Engineer: The starting design is a 94-residue minibinder: LGKPTEADRKRLQKLLGEPVTDEELAALSNPVKFRAHLRNVKRRAENPQFRRYFLAIAALLIEIYRGIGGSDDEDDPGVSIPEVAEMVEEERRR

Its target is uracil-DNA glycosylase: MGAISNDWLEPLSAEFKKPYYARLYKTIKDEYNSRQIFPEAKDIFSAFELTPFHKVKVVILGQDPYHNIGQAHGLCFSVKPGVEIPPSLVNIYQELHDDLGCYIPNNGYLTKWAEQGVLLLNTVLTVRAHAANSHRGIGWEEFTDAAIKALNELDNPIVFILWGKPAQNKKVMLNNPHHMILEAPHPSPLSAYRGFFGSRPFSKANEFLKKNGVTPIDWQIENI

Folding the sequences together gives this model.
Amino acid sequence: MGAISNDWLEPLSAEFKKPYYARLYKTIKDEYNSRQIFPEAKDIFSAFELTPFHKVKVVILGQDPYHNIGQAHGLCFSVKPGVEIPPSLVNIYQELHDDLGCYIPNNGYLTKWAEQGVLLLNTVLTVRAHAANSHRGIGWEEFTDAAIKALNELDNPIVFILWGKPAQNKKVMLNNPHHMILEAPHPSPLSAYRGFFGSRPFSKANEFLKKNGVTPIDWQIENI
Amino acid sequence: LGKPTEADRKRLQKLLGEPVTDEELAALSNPVKFRAHLRNVKRRAENPQFRRYFLAIAALLIEIYRGIGGSDDEDDPGVSIPEVAEMVEEERRR
Repeated sequence: MGAISNDWLEPLSAEFKKPYYARLYKTIKDEYNSRQIFPEAKDIFSAFELTPFHKVKVVILGQDPYHNIGQAHGLCFSVKPGVEIPPSLVNIYQELHDDLGCYIPNNGYLTKWAEQGVLLLNTVLTVRAHAANSHRGIGWEEFTDAAIKALNELDNPIVFILWGKPAQNKKVMLNNPHHMILEAPHPSPLSAYRGFFGSRPFSKANEFLKKNGVTPIDWQIENI
Repeated sequence: LGKPTEADRKRLQKLLGEPVTDEELAALSNPVKFRAHLRNVKRRAENPQFRRYFLAIAALLIEIYRGIGGSDDEDDPGVSIPEVAEMVEEERRR
């Protein structure tokens, strides 16, 4: 299992001591030993490692990792280099093009966003191969809710981008007047037509960051 | 129309790589919403970079829609189910 080695330990270390986490850890360890689980264990906490707690500028929530072989590497919506860009990310790139004039890149590897302060956080951090939602309700949501609640206590300017109902339900934990919430339908091909296109979250996030003296995100992913 | 099955949900999830919500699955039974999905998928397939993946999505959407009793017969100036089905067959021959 991967480790958290940065300032996320400040708010999250207490979670590792709770009974729910002990059950979660045992379940996940047993699952990795008996089944094909994504992402690789070393990548489970990549979102936290790439985007330190006090450096978060934007939060994008996903549901669970991509469940097909070779895709997931610990960041929501992101796929490893050389992997075909998944349909939701194609729609995200189309909105980036329409919103900011970004060209559509040839890859779906989003570590550049994470390294600039975009927390790309799935609410469930593991999944069985080919079985969406297979680890829903085993304890990951309690852990990732703790992370979201910890961010709510920071007075840094933070933009929460909440695509789709499951992400939008997290609004109950978000009440800090220093933060911005942006909502739209999910970018999936099955929902994006309902108002994801035209929502312009990237320019709105950058406007908020600039207004608050924070370096905006360079959203352009380069060709590789 | 009928309702997509849990088997249909699983096939969609495997292809998309991500969860399909109850709302998204139910929308496939609404002809207006279905054609909006198909129109968006067709538009994405027009980019050669994404054509194969999005035509695979279109093929599955059409199969599910027909399987629950959906009709090809409706006029829609933005999308024709038979036309998209032909695009799918053309891609399979490449």

How does the binder sit?

Analyst: Every structure and outcome here is a computational prediction, with no assay behind it. The binder's first helix and the following loop lie along target His67, Asn68 and Ala132, with binder Leu16 against target Pro87, Pro189 and Leu190. Binder Val20, Glu24 and His37 also gather around that leucine. Further along, binder Phe50, Tyr53 and Phe54 cover the target stretch from Glu84 to Val90. This design is the current lead until a mutant beats it.

Engineer: Should I worry that Phe50→Leu might wreck binding?

Analyst: Yes, binding is predicted to worsen sharply. From its loop, the phenylalanine spans target Ile85, Val90 and Ile104. Leucine reaches only Val90, and neighbouring binder Gln49 loses its hydrogen bond to the target backbone. Leucine seems too small for this hydrophobic patch.

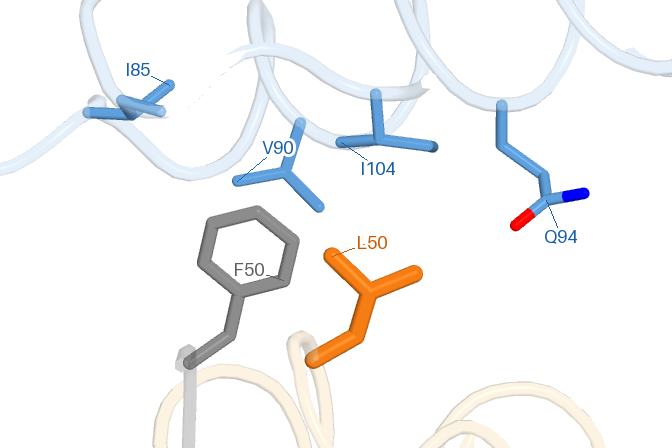
Phe50→Leu, with the old side chain gray, the new one orange, and target Ile85, Val90, Gln94 and Ile104 blue. These views use one predicted model apiece and draw its polar contacts as dashes; the text counts only contacts that most of the models share.

Engineer: What would Pro19→Glu do to target engagement?

Analyst: Probably weaken it. This loop proline rests against target Gln63, Asp64, Ala132 and Asn133. Glutamate keeps Asn133 and forms a salt bridge with target Arg136, which apparently cannot repay the lost packing and, perhaps, loop rigidity.

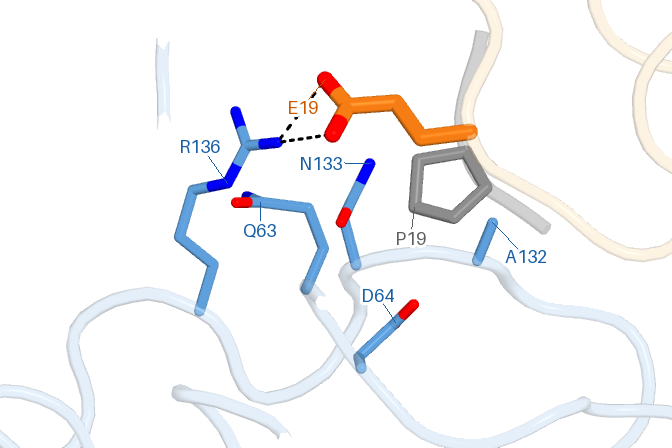
Pro19→Glu beside target Gln63, Asp64, Ala132, Asn133 and Arg136.

Engineer: Tag Phe50→Ile as better, worse or a tie.

Analyst: Worse, by a wide predicted margin. Like leucine, isoleucine holds target Val90 but gives up Ile85 and Ile104. Moving the branch point evidently does not restore the ring's reach.

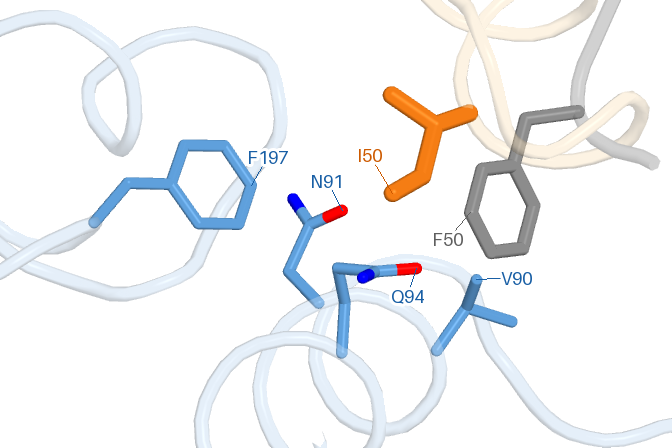
Phe50→Ile, with the old binder overlaid on the new pose, near target Val90, Asn91, Gln94 and Phe197.

Engineer: Is Phe54→Leu a threat to binding?

Analyst: Yes, a large drop is expected. The ring projects from the fourth helix onto target Pro87, Val90 and Pro189, whereas leucine finds no lasting contact. Binder Gln13 and Lys14 also lose their hydrogen bonds to the target, suggesting that the binder shifts without this support.

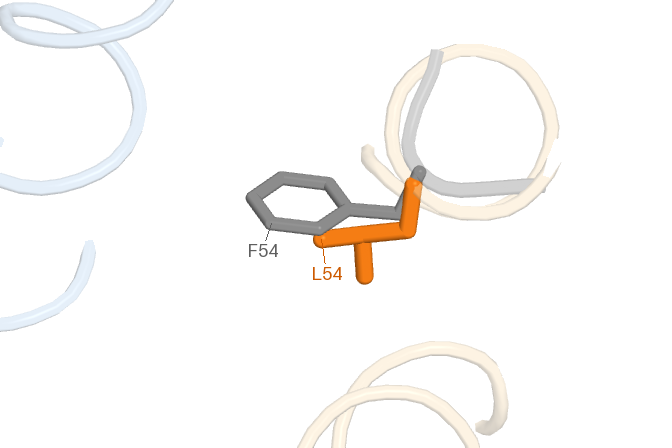
Phe54→Leu, with the old binder overlaid on the new pose.

Engineer: Predict the consequence of Leu16→Arg.

Analyst: Probably far weaker engagement. Leucine nestles among target Pro87, Pro189 and Leu190. The arginine mutant cannot be placed reliably, so its contacts are unknown, but burying a charge on that nonpolar surface is likely to be costly.

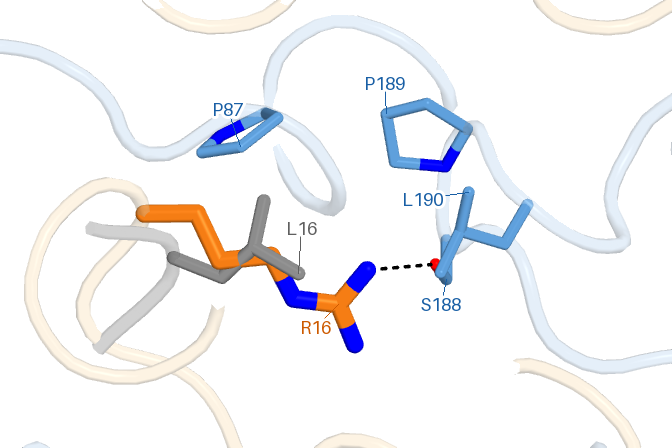
Leu16→Arg beside target Pro87, Ser188, Pro189 and Leu190.

Engineer: Better, worse or tie for Gln49→Leu?

Analyst: Worse, as modelled. The loop glutamine hydrogen-bonds to the backbone of target Pro105. Leucine's side chain cannot do so and only grazes Pro105 and Asn106. A new hydrogen bond from binder Arg44 to target Gln94 does not appear to compensate.

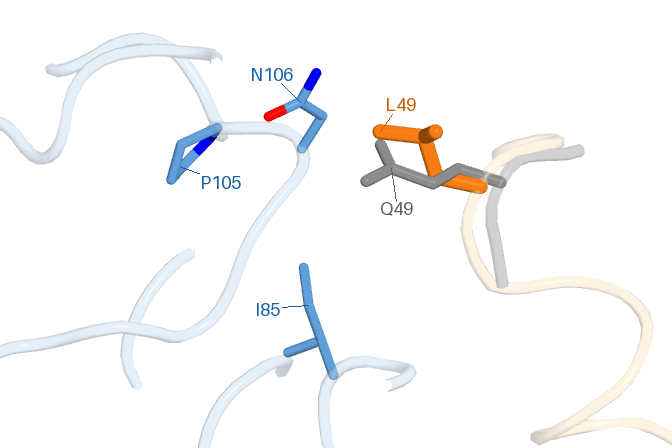
Gln49→Leu beside target Ile85, Pro105 and Asn106.

Engineer: I'm worried Glu24→Met might spoil binding. Should I be?

Analyst: No, it is predicted to enhance it. Glutamate, on the second helix, touches target Leu190 and hydrogen-bonds to Ser191. Methionine gives up the bond but lies against both residues and extends to target His186 and Ser188. A flexible, uncharged chain seems to fit this surface more fully. This mutant becomes the current lead.

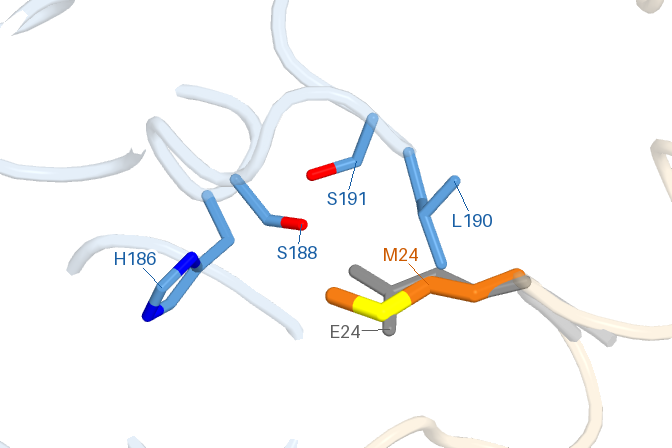
Glu24→Met beside target His186, Ser188, Leu190 and Ser191.

Engineer: With Met24 in place, how does Leu16→Arg affect engagement?

Analyst: It probably weakens it greatly again. Leucine's seat on target Pro87, Pro189 and Leu190 gives way to an uncertain placement, so the methionine does not seem to make a charge tolerable here.

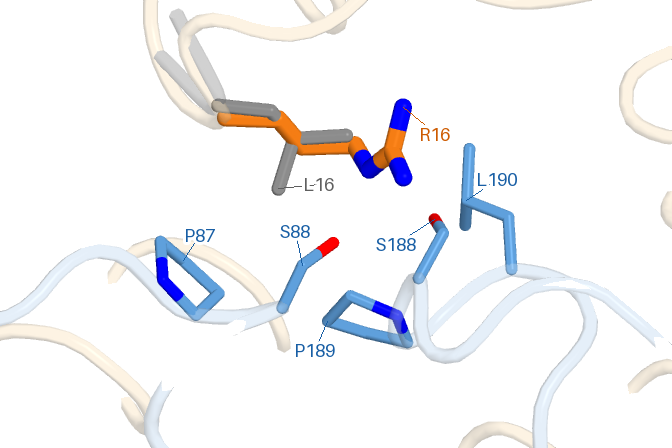
Leu16→Arg, overlaid on the earlier design's pose, near target Pro87, Ser88, Ser188, Pro189 and Leu190.

Engineer: Which tag does Lys14→Asp get?

Analyst: Better, by prediction. Either residue, on the first helix, makes a backbone hydrogen bond to target Asn68. The addition is nearby, where binder Lys10 now bonds to the backbone of target His130. Aspartate may help position that lysine, a helical turn away. The current lead now carries Asp14 and Met24.

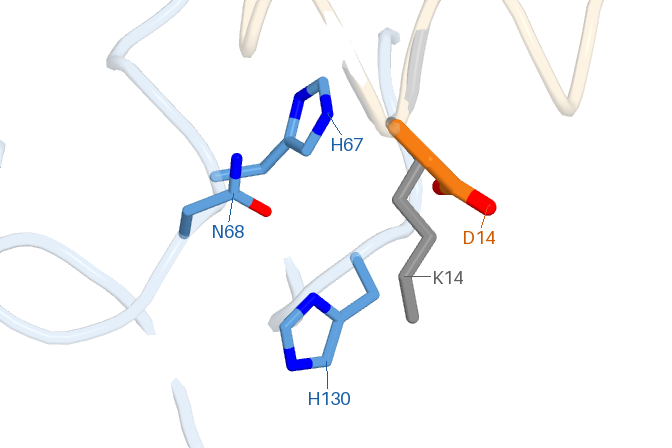
Lys14→Asp beside target His67, Asn68 and His130.

Engineer: Should Phe50→Tyr concern me?

Analyst: Yes, predicted binding falls steeply. Tyrosine retains target Val90 but loses Ile85 and Ile104, and binder Gln49 again lets go of target Pro105. The hydroxyl may displace the ring. Taken with leucine and isoleucine, this suggests that the patch prefers a side chain both large and wholly nonpolar.

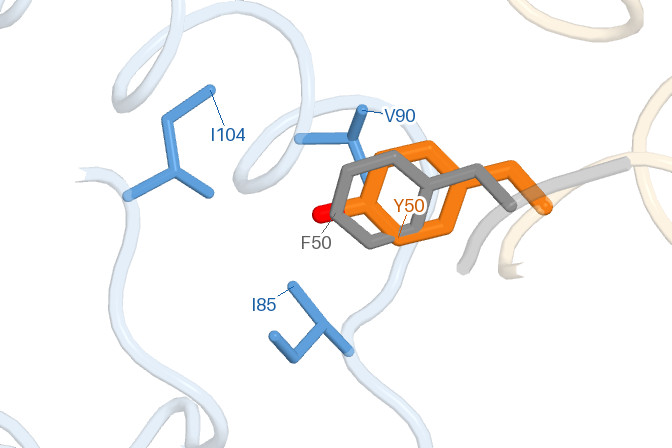
Phe50→Tyr beside target Ile85, Val90 and Ile104.

Engineer: What do you expect from Arg44→Tyr?

Analyst: Probably much weaker engagement. In the current lead, this third-helix arginine lies along target Val90 and Gln94. Tyrosine trades Val90 for target Phe197, while distant binder Lys10, Gln13 and Asp14 all lose contacts. The rigid ring may tilt the first helix away from the target.

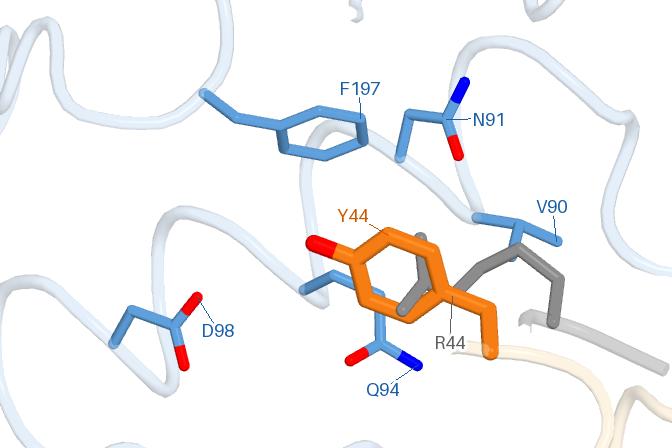
Arg44→Tyr beside target Val90, Asn91, Gln94, Asp98 and Phe197.

Engineer: Is Glu18→His better, worse or a tie?

Analyst: Roughly a tie in the predictions. The loop glutamate hydrogen-bonds to target Ser88, while histidine touches and bonds to target Ser188 instead. Binder Pro19, Met24 and Leu61 lose some packing. The gains and losses seem to cancel, and the current lead keeps Glu18.

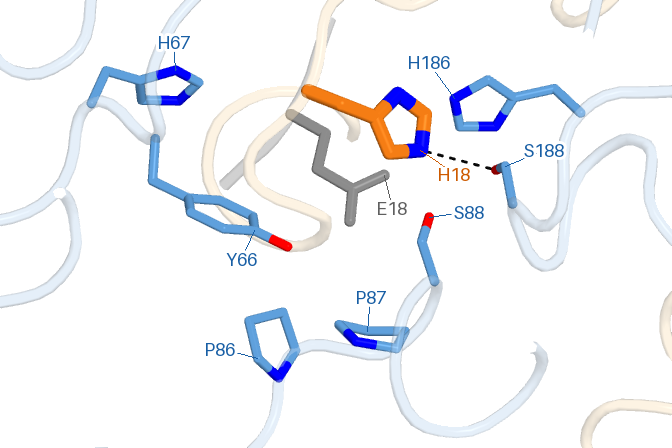
Glu18→His among target residues including Tyr66, His67, Ser88, His186 and Ser188.

Engineer: Could Tyr53→Phe damage binding?

Analyst: Yes, it is predicted to do so severely. Both rings, on the fourth helix, rest against target Glu84 and Pro87, and the only contact lost is between binder Pro19 and target Ala132. The hydroxyl appears to matter, but the contacts do not explain so large an effect.

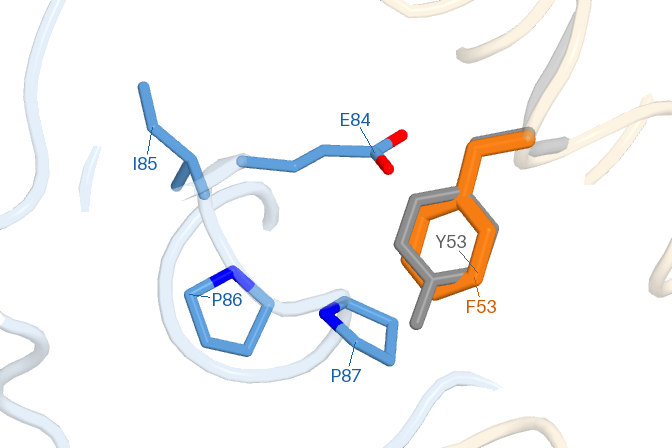
Tyr53→Phe beside target Glu84, Ile85, Pro86 and Pro87.

Engineer: Predict engagement after Leu61→Tyr.

Analyst: Probably far weaker. In the current lead, this fourth-helix leucine meets target Leu190. Tyrosine has no stable hold on the target, and binder Lys10 and Gln13 lose their hydrogen bonds to it. Binder Leu12 now touches Leu190, suggesting that the bulkier ring rearranges the packing.

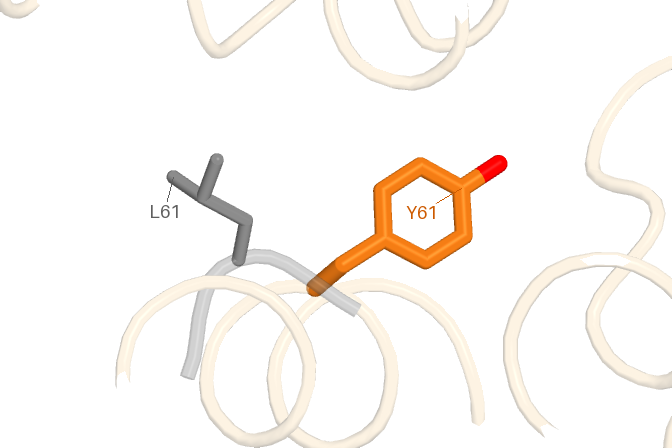
Leu61→Tyr, with the old binder overlaid on the new pose.

Engineer: How would you tag Glu18→Tyr?

Analyst: Worse, as computed. Tyrosine leaves target Ser88 to lie against target Gln63, Tyr66 and His186, hydrogen-bonding to His186 and the Gln63 backbone. These richer contacts do not account for the decline, though burying polar groups may cost more than the new bonds return.

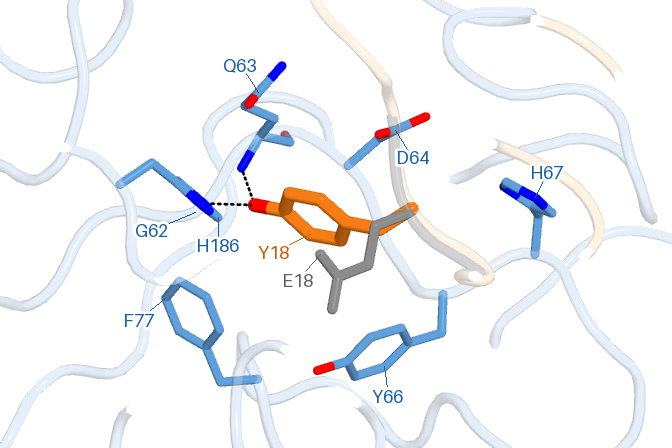
Glu18→Tyr among target residues including Gln63, Asp64, Tyr66, His67 and His186.

Engineer: Is Val20→Asn cause for worry?

Analyst: Yes, binding is expected to be much poorer. The loop valine presses against target Leu190, and the asparagine mutant has no trustworthy placement. A polar amide is presumably a poor partner for that leucine.

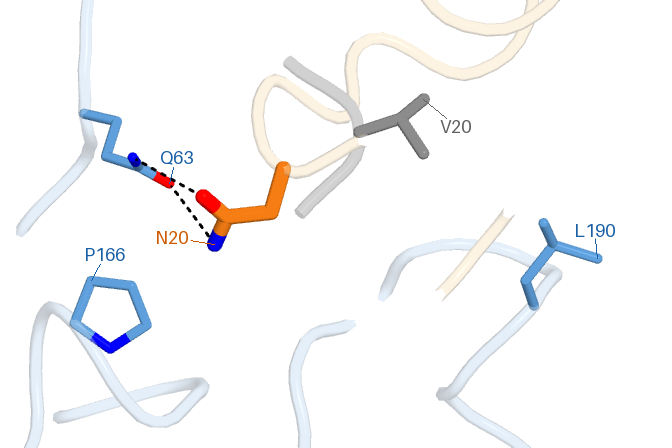
Val20→Asn beside target Gln63, Pro166 and Leu190.

Engineer: What would His37→Ile mean for engagement?

Analyst: Probably stronger engagement. Histidine, on the third helix, hydrogen-bonds to the backbone of target Pro189 and Leu190 and touches Leu190, Ser191, Tyr193 and Arg194. Isoleucine keeps only the packing against Leu190 and Tyr193. Binder Lys33 also settles on that tyrosine, while binder Leu61 leaves Leu190. A nonpolar fit may be worth more here than hydrogen bonds that must compete with water. This mutant becomes the current lead.

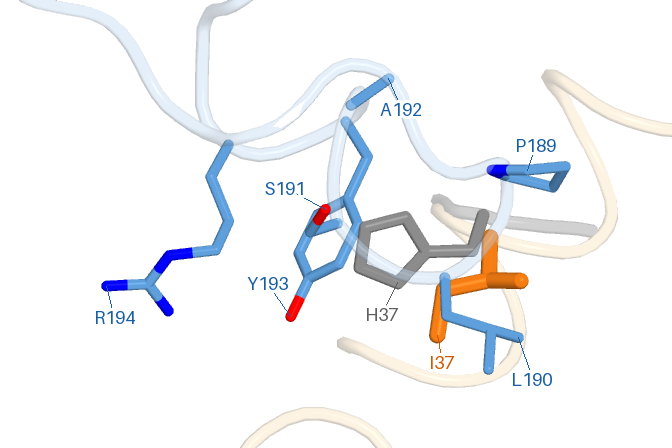
His37→Ile beside target Pro189, Leu190, Ser191, Tyr193 and Arg194.

Engineer: Which design is best overall?

Analyst: The one combining Lys14→Asp, Glu24→Met and His37→Ile. It is predicted to bind far better than the start, with a confidently modelled interface. Its sequence is: LGKPTEADRKRLQDLLGEPVTDEMLAALSNPVKFRAILRNVKRRAENPQFRRYFLAIAALLIEIYRGIGGSDDEDDPGVSIPEVAEMVEEERRR

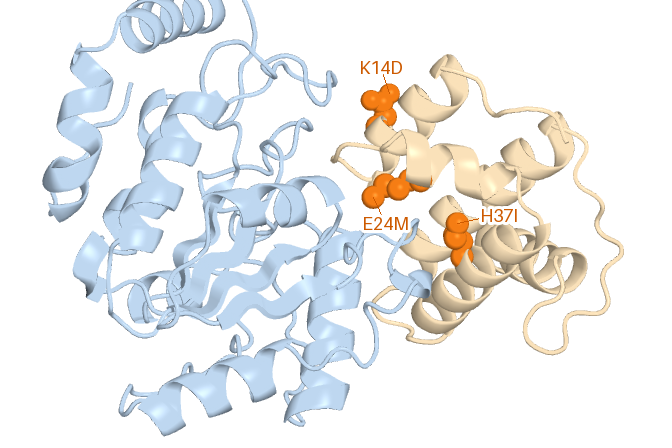
The whole final complex, with the target pale blue, the binder pale orange and side chains that differ from the start as orange spheres.

Engineer: So what does this target want from a binder?

Analyst: The predictions favor close nonpolar packing around target Leu190, supplied by binder Leu16, Val20, Met24 and Ile37. They also favor aromatic cover around target Pro87 and Val90, with phenylalanine at binder positions 50 and 54 and tyrosine at 53. The exact ring matters, since adding a hydroxyl at 50 and removing one at 53 both fare badly.

Around those patches, they favor binder Pro19 for loop packing, Gln49 for its bond to the target backbone, Arg44 along target Val90 and Gln94, and aspartate over lysine at 14. Binder position 18 accepts glutamate or histidine about equally.

They argue against arginine at binder position 16, asparagine at 20, smaller aliphatic chains at 50 or 54, glutamate at 19, leucine at 49, and tyrosine at 18, 44 or 61. A new salt bridge or hydrogen bond does not by itself improve predicted binding, so weigh it against what the change displaces elsewhere.